# Side-chain swaps in an antibody Fv against SarZ

The target was the bacterial HTH-type transcriptional regulator SarZ: MANELLKLENQLCFSLYASTRQMTKIYRPLLKELNITYPQYLTLLVLWEVQTISVKSLGERLFLDSGTLTPMLKRMEENGLITRVRSTSDERVVEISLTKKGIQAEDKAESIPVNFIKHLNLEEEEFLQLKKILAKMMDNFDK

The starting antibody Fv, numbered sequentially along each chain, was: VH: EVQLQQSGAELVKPGASVKLSCTASGFSITDYKMHWVKQRPEQGLEWIGRINARADTTKYDPKFQGKATITADTSSNSAYLQLSSLTSEDTAVYYCSRNDYGATMAYWGQGTLVTVSA VL: DIQMTQSPSSLSASLGGKVTITCKASQDIYFYRAWYQHKPGKGPRLLIHYFNQLAPGIPSRFSGSGSGRDYSFSISNLEPEDIATYYCLQYVNGYTFGGGTKLEIK

Predicted structure:
């Protein structure tokens, strides 16, 4: 009886973990033209919406702390995609802005979401239900 | 509040050109893509193209390549649509629009009527 | 080039009733689709966007659904202000509107 509760195939947490790793592998060839990683792609998605954001606010959007973000953002800056500037009003605040190269990368990225959805091969209803369930889980975790 | 104010109606002759304006308030056009859409009398909507003013890039529907030129002026916070070699088929109402956060064209101007008449 | 075939071209319905408008795409467009309301003298109004989500301020009597390349848009509990022309849109590759559906209420 205890063996069923502890079987790997019965663990939802593992299903989520494994799915996320496989999803990242699907993204790798799609992101190759931009020469970016999946977390860098998520950062660009935010910046294409807002153009400029603090590191703290970016972390809130991505559910990551600044210690996790800083090495990644440094590499993105070195690759010419963003700039990092300390706020004039608060030296502890670092603001992230897109460069021209980072702005123009959006046009190259437009096909990425479509190609990803093709790989999932989910029915529309399944996709929508999955998004609803994941949103409910995230809301419950904030409690 | 987000608003898009379009220039007034135009009456033009065949073969001429016209330039329509769309002035944004409540946001900077460098932060969003600006679109242009055509509606002929008693007909549906047609997408013309869009501009990313920050990147200085444009995209057009193939039907409007060579007909339409979309530009922006960040100092006046305005987008423009220029139509060349006008014919009667260019008689239409022209809308500008801004994409919304994560959505397609969500904010729209009031439209500009262009009438091409000899 | 993606074609959006919208039907019907016109509808007449009673107050409080329900109508359904359909669009068929010539290619897979997935969730990159929207529905618009257009009244004379005004700009189009976004009703439903990405993943069949209602735009801000749009009442829940408007809804969208899809299966394969067939997409549906419905208005329930029809009100006088629903008199308008309705358009579907795809935006997976370029932007293509359907031909429109003119709704009248009897």
């Amino acid at each position: 009886m205890a063996n069923e509760l502890l079987k790997l195939e019965n663990q939802l947490c593992f299903s989520l973990y494994a799915s996320t790793r496989q999803m990242t592998k699907i993204y790798r060839p799609l992101l190759k033209e931009l020469n970016i990683t999946y977390p860098q792609y998520l950062t660009l998605l935010v910046l294409w919406e807002v153009q400029t954001i603090s590191v703290k606010s970016l972390g809130e959007r991505l559910f990551l702390d600044s210690g996790t973000l800083t090495p990644m953002l440094k590499r993105m800056e070195e690759n010419g995609l963003i700039t990092r500037v300390r706020s004039t009003s608060d030296e502890r605040v670092v603001e992230i802005s897109l460069t021209k190269k980072g702005i123009q990368a959006e046009d190259k990225a437009e096909s990425i979401p479509v190609n990803f959805i093709k790989h999932l091969n989910l029915e529309e209803e399944e996709f929508l239900q999955l998004k609803k369930i994941l949103a409910k889980m995230m809301d419950n975790f904030d409690k | 509040e987000v608003q898009l104010q379009q220039s007034g109606a135009e009456l033009v002759k065949p073969g001429a050109s016209v330039k329509l304006s769309c002035t944004a308030s409540g946001f900077s056009i460098t932060d969003y893509k600006m679109h242009w859409v055509k509606q002929r009398p008693e007909q549906g909507l047609e997408w013309i193209g869009r501009i990313n003013a920050r990147a200085d890039t444009t995209k057009y529907d193939p039907k409007f390549q060579g007909k339409a030129t979309i530009t922006a002026d960040t100092s006046s916070n305005s987008a423009y649509l220029q139509l060349s070699s006008l014919t009667s088929e260019d008689t239409a109402v022209y809308y500008c629009s801004r994409n919304d956060y994560g959505a397609t064209m969500a904010y729209w101007g009031q439209g500009t009527l262009v009438t091409v008449s000899a | 080039d993606i074609q959006m075939t919208q039907s019907p071209s016109s509808l007449s319905a009673s107050l409080g009733g329900k109508v359904t408008i359909t669009c068929k795409a010539s290619q897979d467009i997935y969730f990159y689709r929207a529905w618009y309301q257009h009244k004379p003298g005004k700009g189009p109004r976004l009703l439903i966007h990405y993943f069949n989500q209602l735009a801000p301020g749009i009442p829940s009597r408007f809804s969208g659904s899809g299966s394969g390349r067939d997409y549906s848009f419905s208005i329930s509990n029809l009100e006088p202000e629903d008199i308008a022309t309705y358009y579907c849109l795809q935006y997976v590759n370029g932007y293509t509107f359907g031909g429109g559906t003119k709704l009248e209420i009897k």

Nothing here was measured in a laboratory; all structures and effects on binding are computational predictions.

## 1. Light-chain Y30→K

Let's begin in CDR-L1, with light-chain Y30→K. The tyrosine lay against V114, I117 and K118 on a target helix.

The predicted effect was negative, so the starting design remained our template, the best design so far. The mutant could not be placed on the target with confidence, which leaves us no new contacts to inspect. Probably a positive charge was a poor match for two hydrophobic side chains and another lysine.

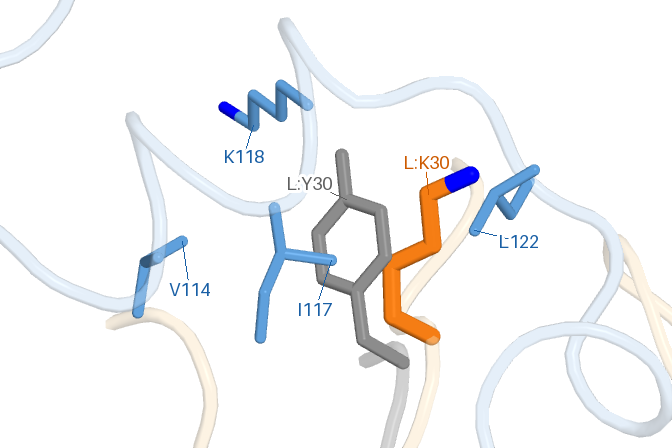
Light-chain Y30→K is shown with target V114, I117, K118 and L122, with the old side chain in gray, the new one in orange and the target's residues in blue. Dashes in these pictures mark polar contacts in a single prediction; the text counts only contacts that most of the models share.

## 2. Light-chain F51→L

Next came light-chain F51→L, in CDR-L2, where the phenylalanine rested on the target's F127, L128 and K131.

The modelled interaction got stronger, and this mutant became the template. Leucine kept all three partners, while the backbone of light-chain G66, in the framework, gained a hydrogen bond to target E124. A smaller side chain that was still hydrophobic may have let the light chain settle more comfortably against this helix.

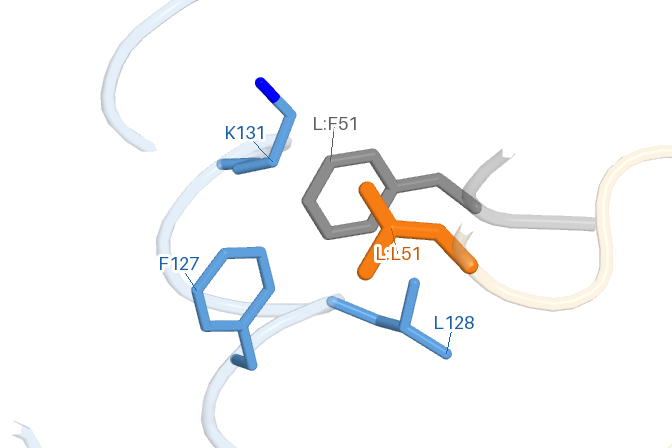
Light-chain F51→L is shown with target F127, L128 and K131.

## 3. Heavy-chain D31→N/D56→I

This mutant replaced two aspartates, with heavy-chain D31→N/D56→I. D31, in CDR-H1, had no lasting contact with the target, and D56, in CDR-H2, only grazed target K100.

Together they had a positive predicted effect, and both were carried forward. N31 just brushed target Q51, and I56 had no steady partner. Elsewhere, heavy-chain Y101 picked up target W48, while light-chain F31 lost target I117. Those shifts explain little. Shedding negative charge may have helped against such an acidic surface, but this mutant could not tell us which swap mattered.

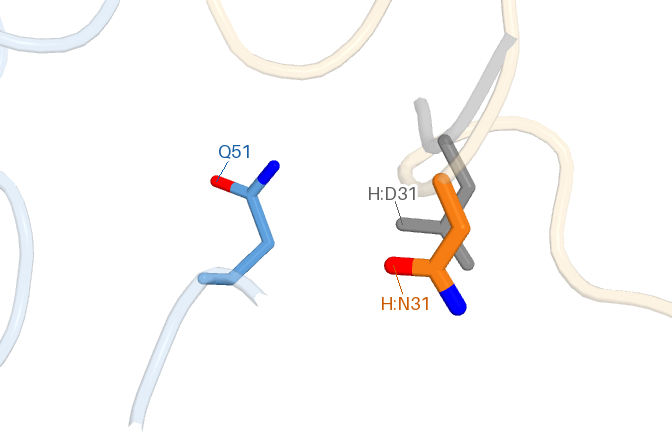
Heavy-chain D31→N is shown with target Q51.

## 4. Light-chain N52→R

Back in CDR-L2, we come to light-chain N52→R. The asparagine had been hydrogen-bonded to target E124.

The swap strengthened the modelled interaction and joined the template. Arginine formed salt bridges with target E124 and E125 and lay against E124 and L128. Around it, light-chain F31 traded target E124 for I117, and light-chain L51 reached E124. Heavy-chain K33 lost a salt bridge to target D107, and heavy-chain Y101 let go of W48.

A long, positive side chain suits a pair of glutamates. With so much rearranging, though, the gain may have owed as much to removing asparagine as to adding those bridges.

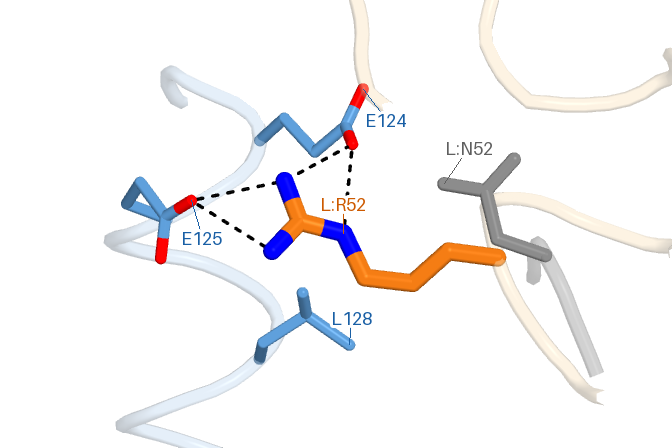
Light-chain N52→R is shown with target E124, E125 and L128.

## 5. Light-chain N93→D/Y95→H

Now consider light-chain N93→D/Y95→H, in CDR-L3. Neither original residue was in regular contact with the target.

The predicted effect was neutral, and the template stayed. Neither new side chain found a partner. Across the interface, heavy-chain R50 and K59 lost their salt bridges to target E110, while heavy-chain K33 regained its bridge to D107. Apparently these charged pairs could reshuffle at little net cost.

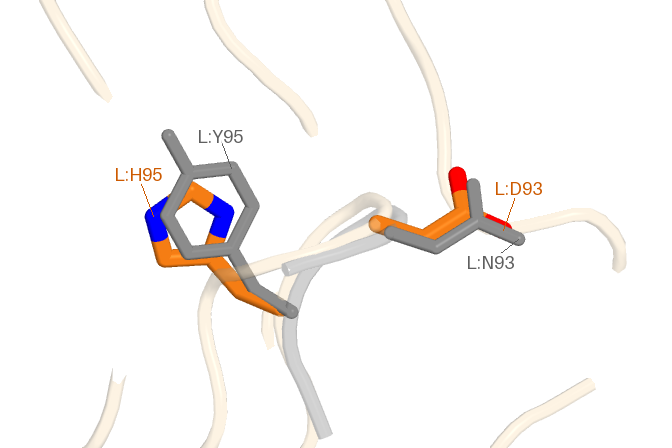
Light-chain N93→D/Y95→H is shown, with no target residue near enough to draw.

## 6. Heavy-chain S28→T

Heavy-chain S28→T added a methyl group in CDR-H1, at a serine with no steady hold on the target.

The modelled interaction hardly changed, so serine was retained. Threonine made no lasting contact either, and presumably its extra methyl had nothing on the target to lean on.

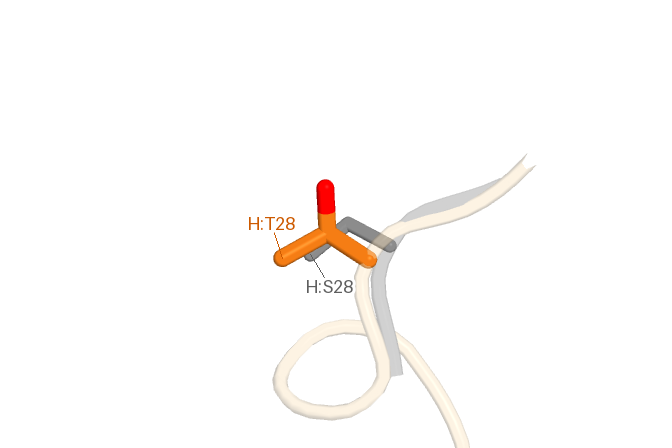
Heavy-chain S28→T is shown, with no target residue within drawing range.

## 7. Light-chain N93→D

Here light-chain N93→D appeared on its own, at the CDR-L3 asparagine that had no regular target partner.

Again the predicted effect was neutral, and the swap was set aside. Aspartate also stayed clear of the target. Notice that an added negative charge was tolerated here, probably because it sat away from the target's acidic side chains.

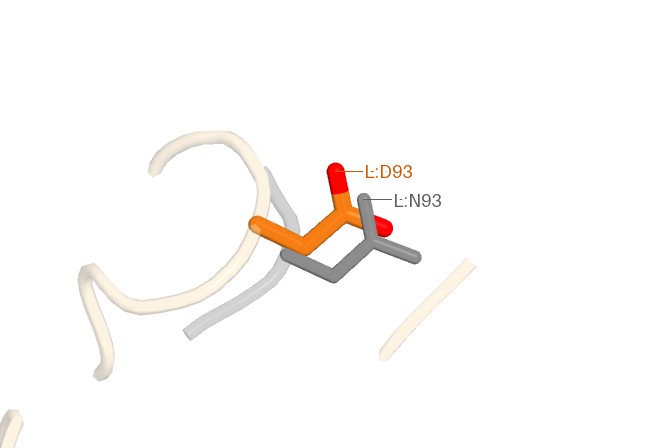
Light-chain N93→D is shown alone, with no target residue close enough to appear.

## 8. Heavy-chain N52→S

Heavy-chain N52→S shortened a CDR-H2 residue that made only glancing contact with target E106 and D107.

This left the modelled interaction about where it was, and the template with it. Serine no longer touched either acid consistently, which suggests that the asparagine's faint contacts had contributed little.

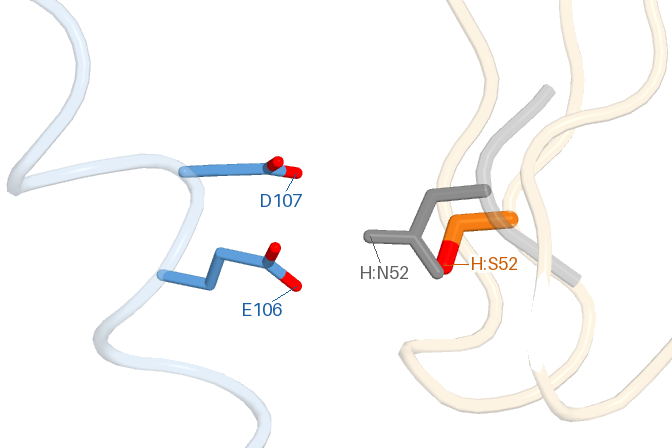
Heavy-chain N52→S is shown with target E106 and D107.

## 9. Heavy-chain I56→D/light-chain N93→D

Heavy-chain I56→D/light-chain N93→D restored the original aspartate in CDR-H2 and repeated the CDR-L3 swap. In the template, neither position held on to the target.

There was no appreciable predicted effect, and neither swap was adopted. Both aspartates lacked steady contacts. Since light-chain N93→D had been neutral alone, heavy-chain I56 looked dispensable. That hints that heavy-chain D31→N was the useful half of mutant 3, although it was never tested by itself.

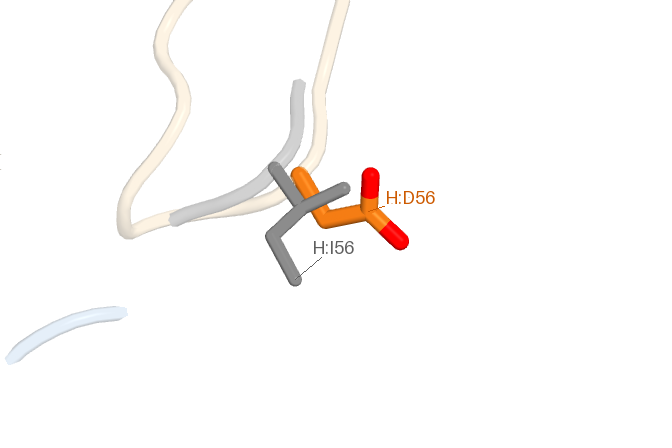
Heavy-chain I56→D is shown, with no target residue near enough to include.

## 10. Light-chain R52→Y

With light-chain R52→Y, we return to the CDR-L2 arginine that formed salt bridges to target E124 and E125 and leaned on E124 and L128.

The modelled interaction got weaker, so arginine stayed. Tyrosine still lay against E124 and L128 and hydrogen-bonded to E124, but the salt bridges were gone. Light-chain L51 and G66 both lost hold of target E124, while light-chain F31 gained it and heavy-chain K33 regained target D107. Perhaps the rigid ring disturbed the fit of its neighbours around E124, with no charge to compensate.

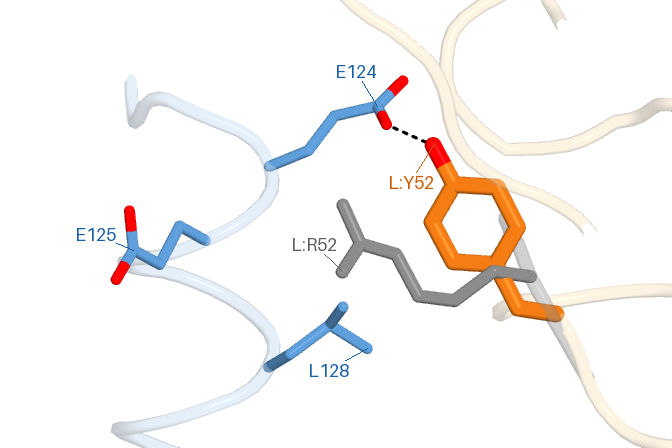
Light-chain R52→Y is shown with target E124, E125 and L128.

## 11. Light-chain F31→M

In CDR-L1, light-chain F31→M replaced a ring that sat against the target's I117 and F127.

The predicted effect was negligible, and phenylalanine kept its place. Methionine touched the same two residues, so this patch seemed to ask for hydrophobic bulk without insisting on an aromatic ring.

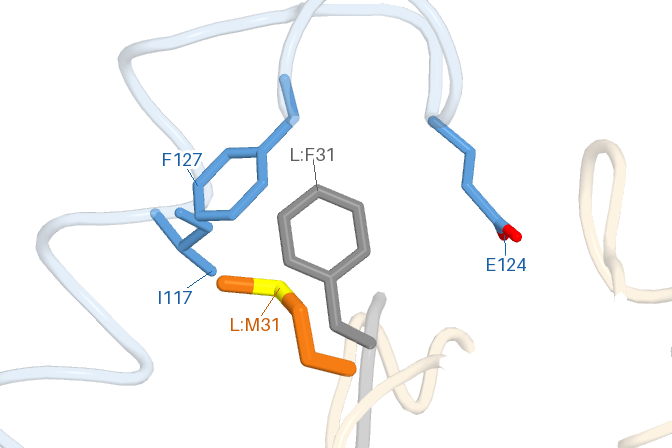
Light-chain F31→M is shown with target I117, E124 and F127.

## 12. Light-chain L51→D

Light-chain L51→D revisited CDR-L2, where the template's leucine nestled against target E124, F127 and L128.

The modelled interaction became much weaker, and the mutant was dropped. Aspartate lost F127 and L128 and touched only E124, putting two negative charges side by side. Light-chain R52 no longer lay against E124 and light-chain G66 lost its hydrogen bond, although light-chain F31 gained contact with that glutamate. The likely cost was twofold: a hydrophobic patch left uncovered, and repulsion right beside it.

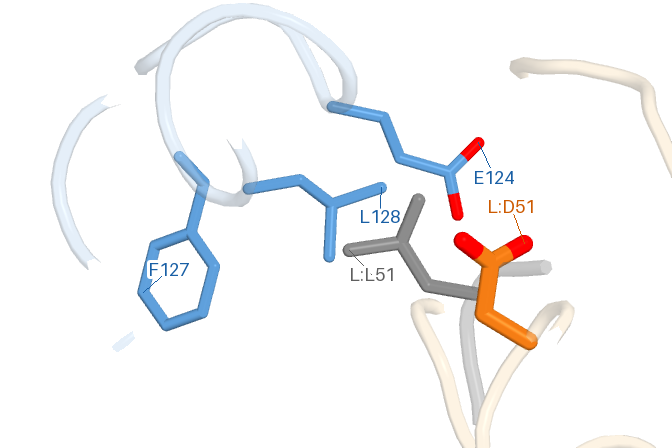
Light-chain L51→D is shown with target E124, F127 and L128.

## 13. Heavy-chain A103→G

Heavy-chain A103→G removed a methyl group from CDR-H3, at an alanine with no persistent target contact.

Its predicted effect was negative, and we kept the template. Glycine had no partner either, and the only contact change was a regained salt bridge from heavy-chain K33 to target D107. The contacts don't explain this result. One possibility is that glycine made the loop too flexible.

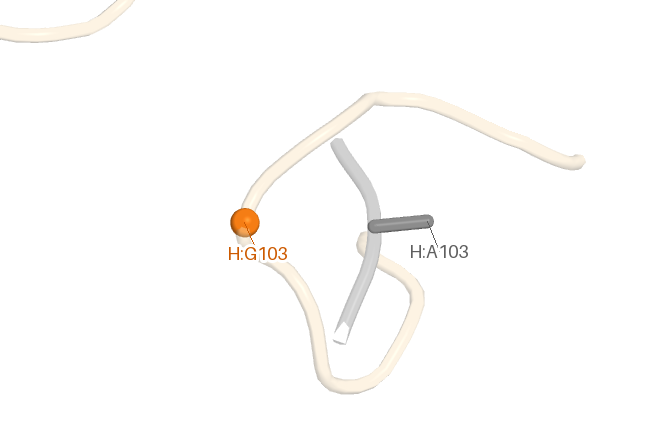
Heavy-chain A103→G is shown with the old binder superimposed on the new pose and no target residue close enough to draw.

## 14. Light-chain R52→G

Light-chain R52→G took away the whole CDR-L2 side chain that paired with target E124 and E125 and touched L128.

The modelled interaction was essentially unchanged, and arginine remained in the template. Glycine barely reached E124, and light-chain F31 took over a contact with that glutamate from light-chain L51.

So the salt bridges were not essential. Arginine and glycine fared alike here, while asparagine and tyrosine each fared worse than arginine. Perhaps the position accepted either a flexible side chain or none. Unlike tyrosine, glycine also preserved the hydrogen bond from light-chain G66 to the target.

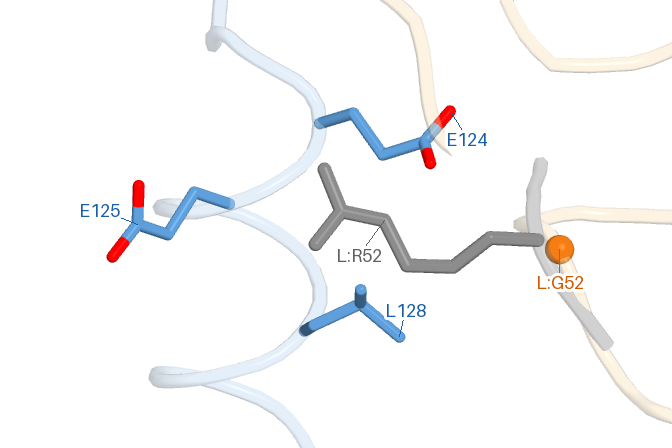
Light-chain R52→G is shown with target E124, E125 and L128.

## 15. Heavy-chain Y101→W

Heavy-chain Y101→W enlarged a CDR-H3 ring that rested on target E49.

In the prediction it made little difference, so the swap went no further. Tryptophan kept E49 and also reached target W48. The bigger ring evidently had room, but its extra contact may have been too superficial to matter.

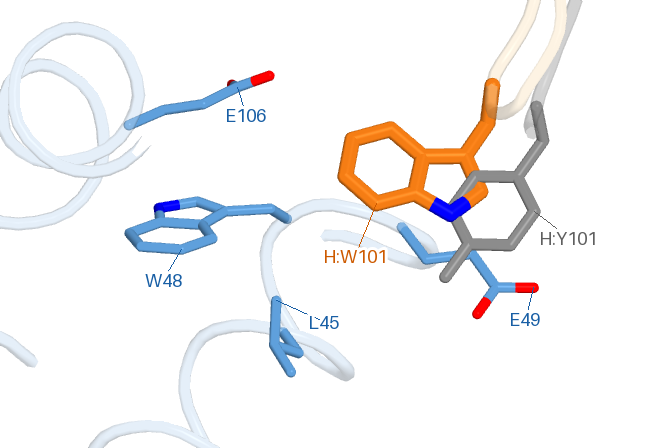
Heavy-chain Y101→W is shown with target L45, W48, E49 and E106.

## 16. Light-chain Y30→M

Light-chain Y30→M brings us back to the CDR-L1 tyrosine that covered target V114, I117 and K118.

This time the predicted effect was neutral, and the template stood. Methionine preserved all three contacts. Compare that with lysine in mutant 1: both are long and flexible, but only methionine is uncharged. Hydrophobic character probably mattered more here than tyrosine's ring or hydroxyl.

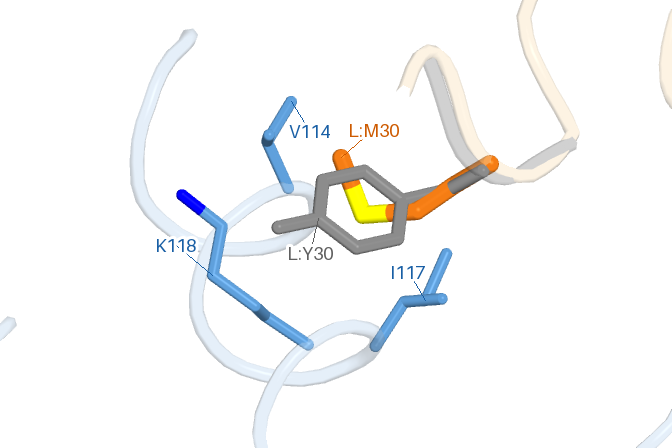
Light-chain Y30→M is shown with target V114, I117 and K118.

## 17. Heavy-chain R54→H/light-chain Y50→L

Heavy-chain R54→H/light-chain Y50→L changed the second CDR of each chain. The arginine had hydrogen-bonded to Q51, in a target loop, and lain against both Q51 and I103. The tyrosine had only skimmed target I117 and F127.

The pair weakened the modelled interaction and was not carried forward. Histidine kept I103 but lost Q51, and leucine made no steady contact. Both shorter side chains may have lacked the necessary reach, but we cannot divide the blame between them.

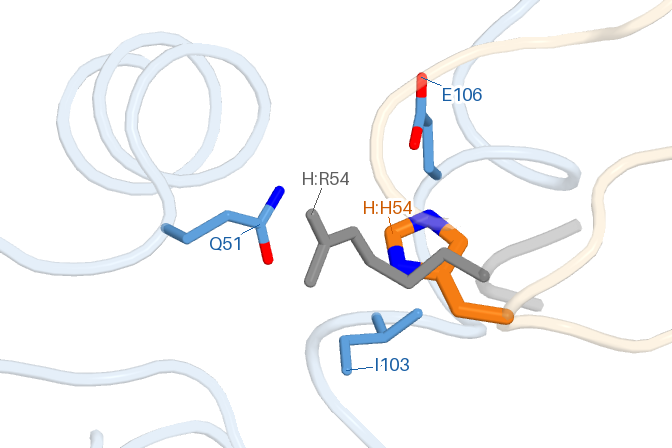
Heavy-chain R54→H is shown with target Q51, I103 and E106.

## The resulting design

The best design overall was mutant 4, carrying heavy-chain D31→N/D56→I and light-chain F51→L/N52→R. Its modelled interaction was much stronger than that of the starting design, although the predicted interface was only moderately confident.

Its sequence was: VH: EVQLQQSGAELVKPGASVKLSCTASGFSITNYKMHWVKQRPEQGLEWIGRINARAITTKYDPKFQGKATITADTSSNSAYLQLSSLTSEDTAVYYCSRNDYGATMAYWGQGTLVTVSA VL: DIQMTQSPSSLSASLGGKVTITCKASQDIYFYRAWYQHKPGKGPRLLIHYLRQLAPGIPSRFSGSGSGRDYSFSISNLEPEDIATYYCLQYVNGYTFGGGTKLEIK

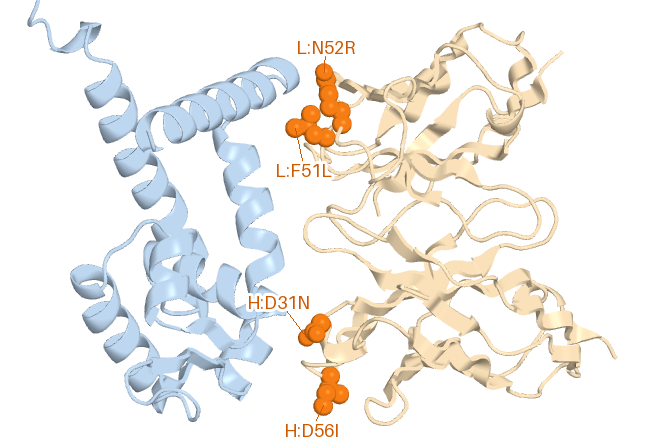
The whole final complex is shown with the target in pale blue, the binder in pale orange and the side chains that differ from the start as orange spheres.

## What SarZ asks of a binder

On the light-chain side, the predictions favored hydrophobic cover for the target's V114, I117, F127 and L128, supplied by Y30, F31, Y32, L51 and V92. Methionine served equally well at light-chain 30 or 31, and leucine was preferred to phenylalanine at 51. Beside that patch, target E124 was met by light-chain R33, R52 and the G66 backbone. Arginine suited light-chain 52, but glycine did about as well.

On the heavy-chain side, the favored design offered positive charges from K33, R50 and K59 to target E110, with R50 also bridging to D107. Heavy-chain T57 and the A55 backbone hydrogen-bonded to target D107 and Q104 respectively, R54 reached Q51 and I103, and an aromatic ring at heavy-chain 101 rested on E49. Apart from R54 and Y101, these positions were never swapped, so their roles rest on modelled contacts alone. Removing the aspartates at heavy-chain 31 and 56 together was also favored.

What should you avoid? Above all, the predictions disfavored aspartate at light-chain 51, next to the target's hydrophobic patch and E124. They also argued against lysine at light-chain 30, tyrosine at light-chain 52, glycine at heavy-chain 103, and shortening heavy-chain R54 and light-chain Y50 together.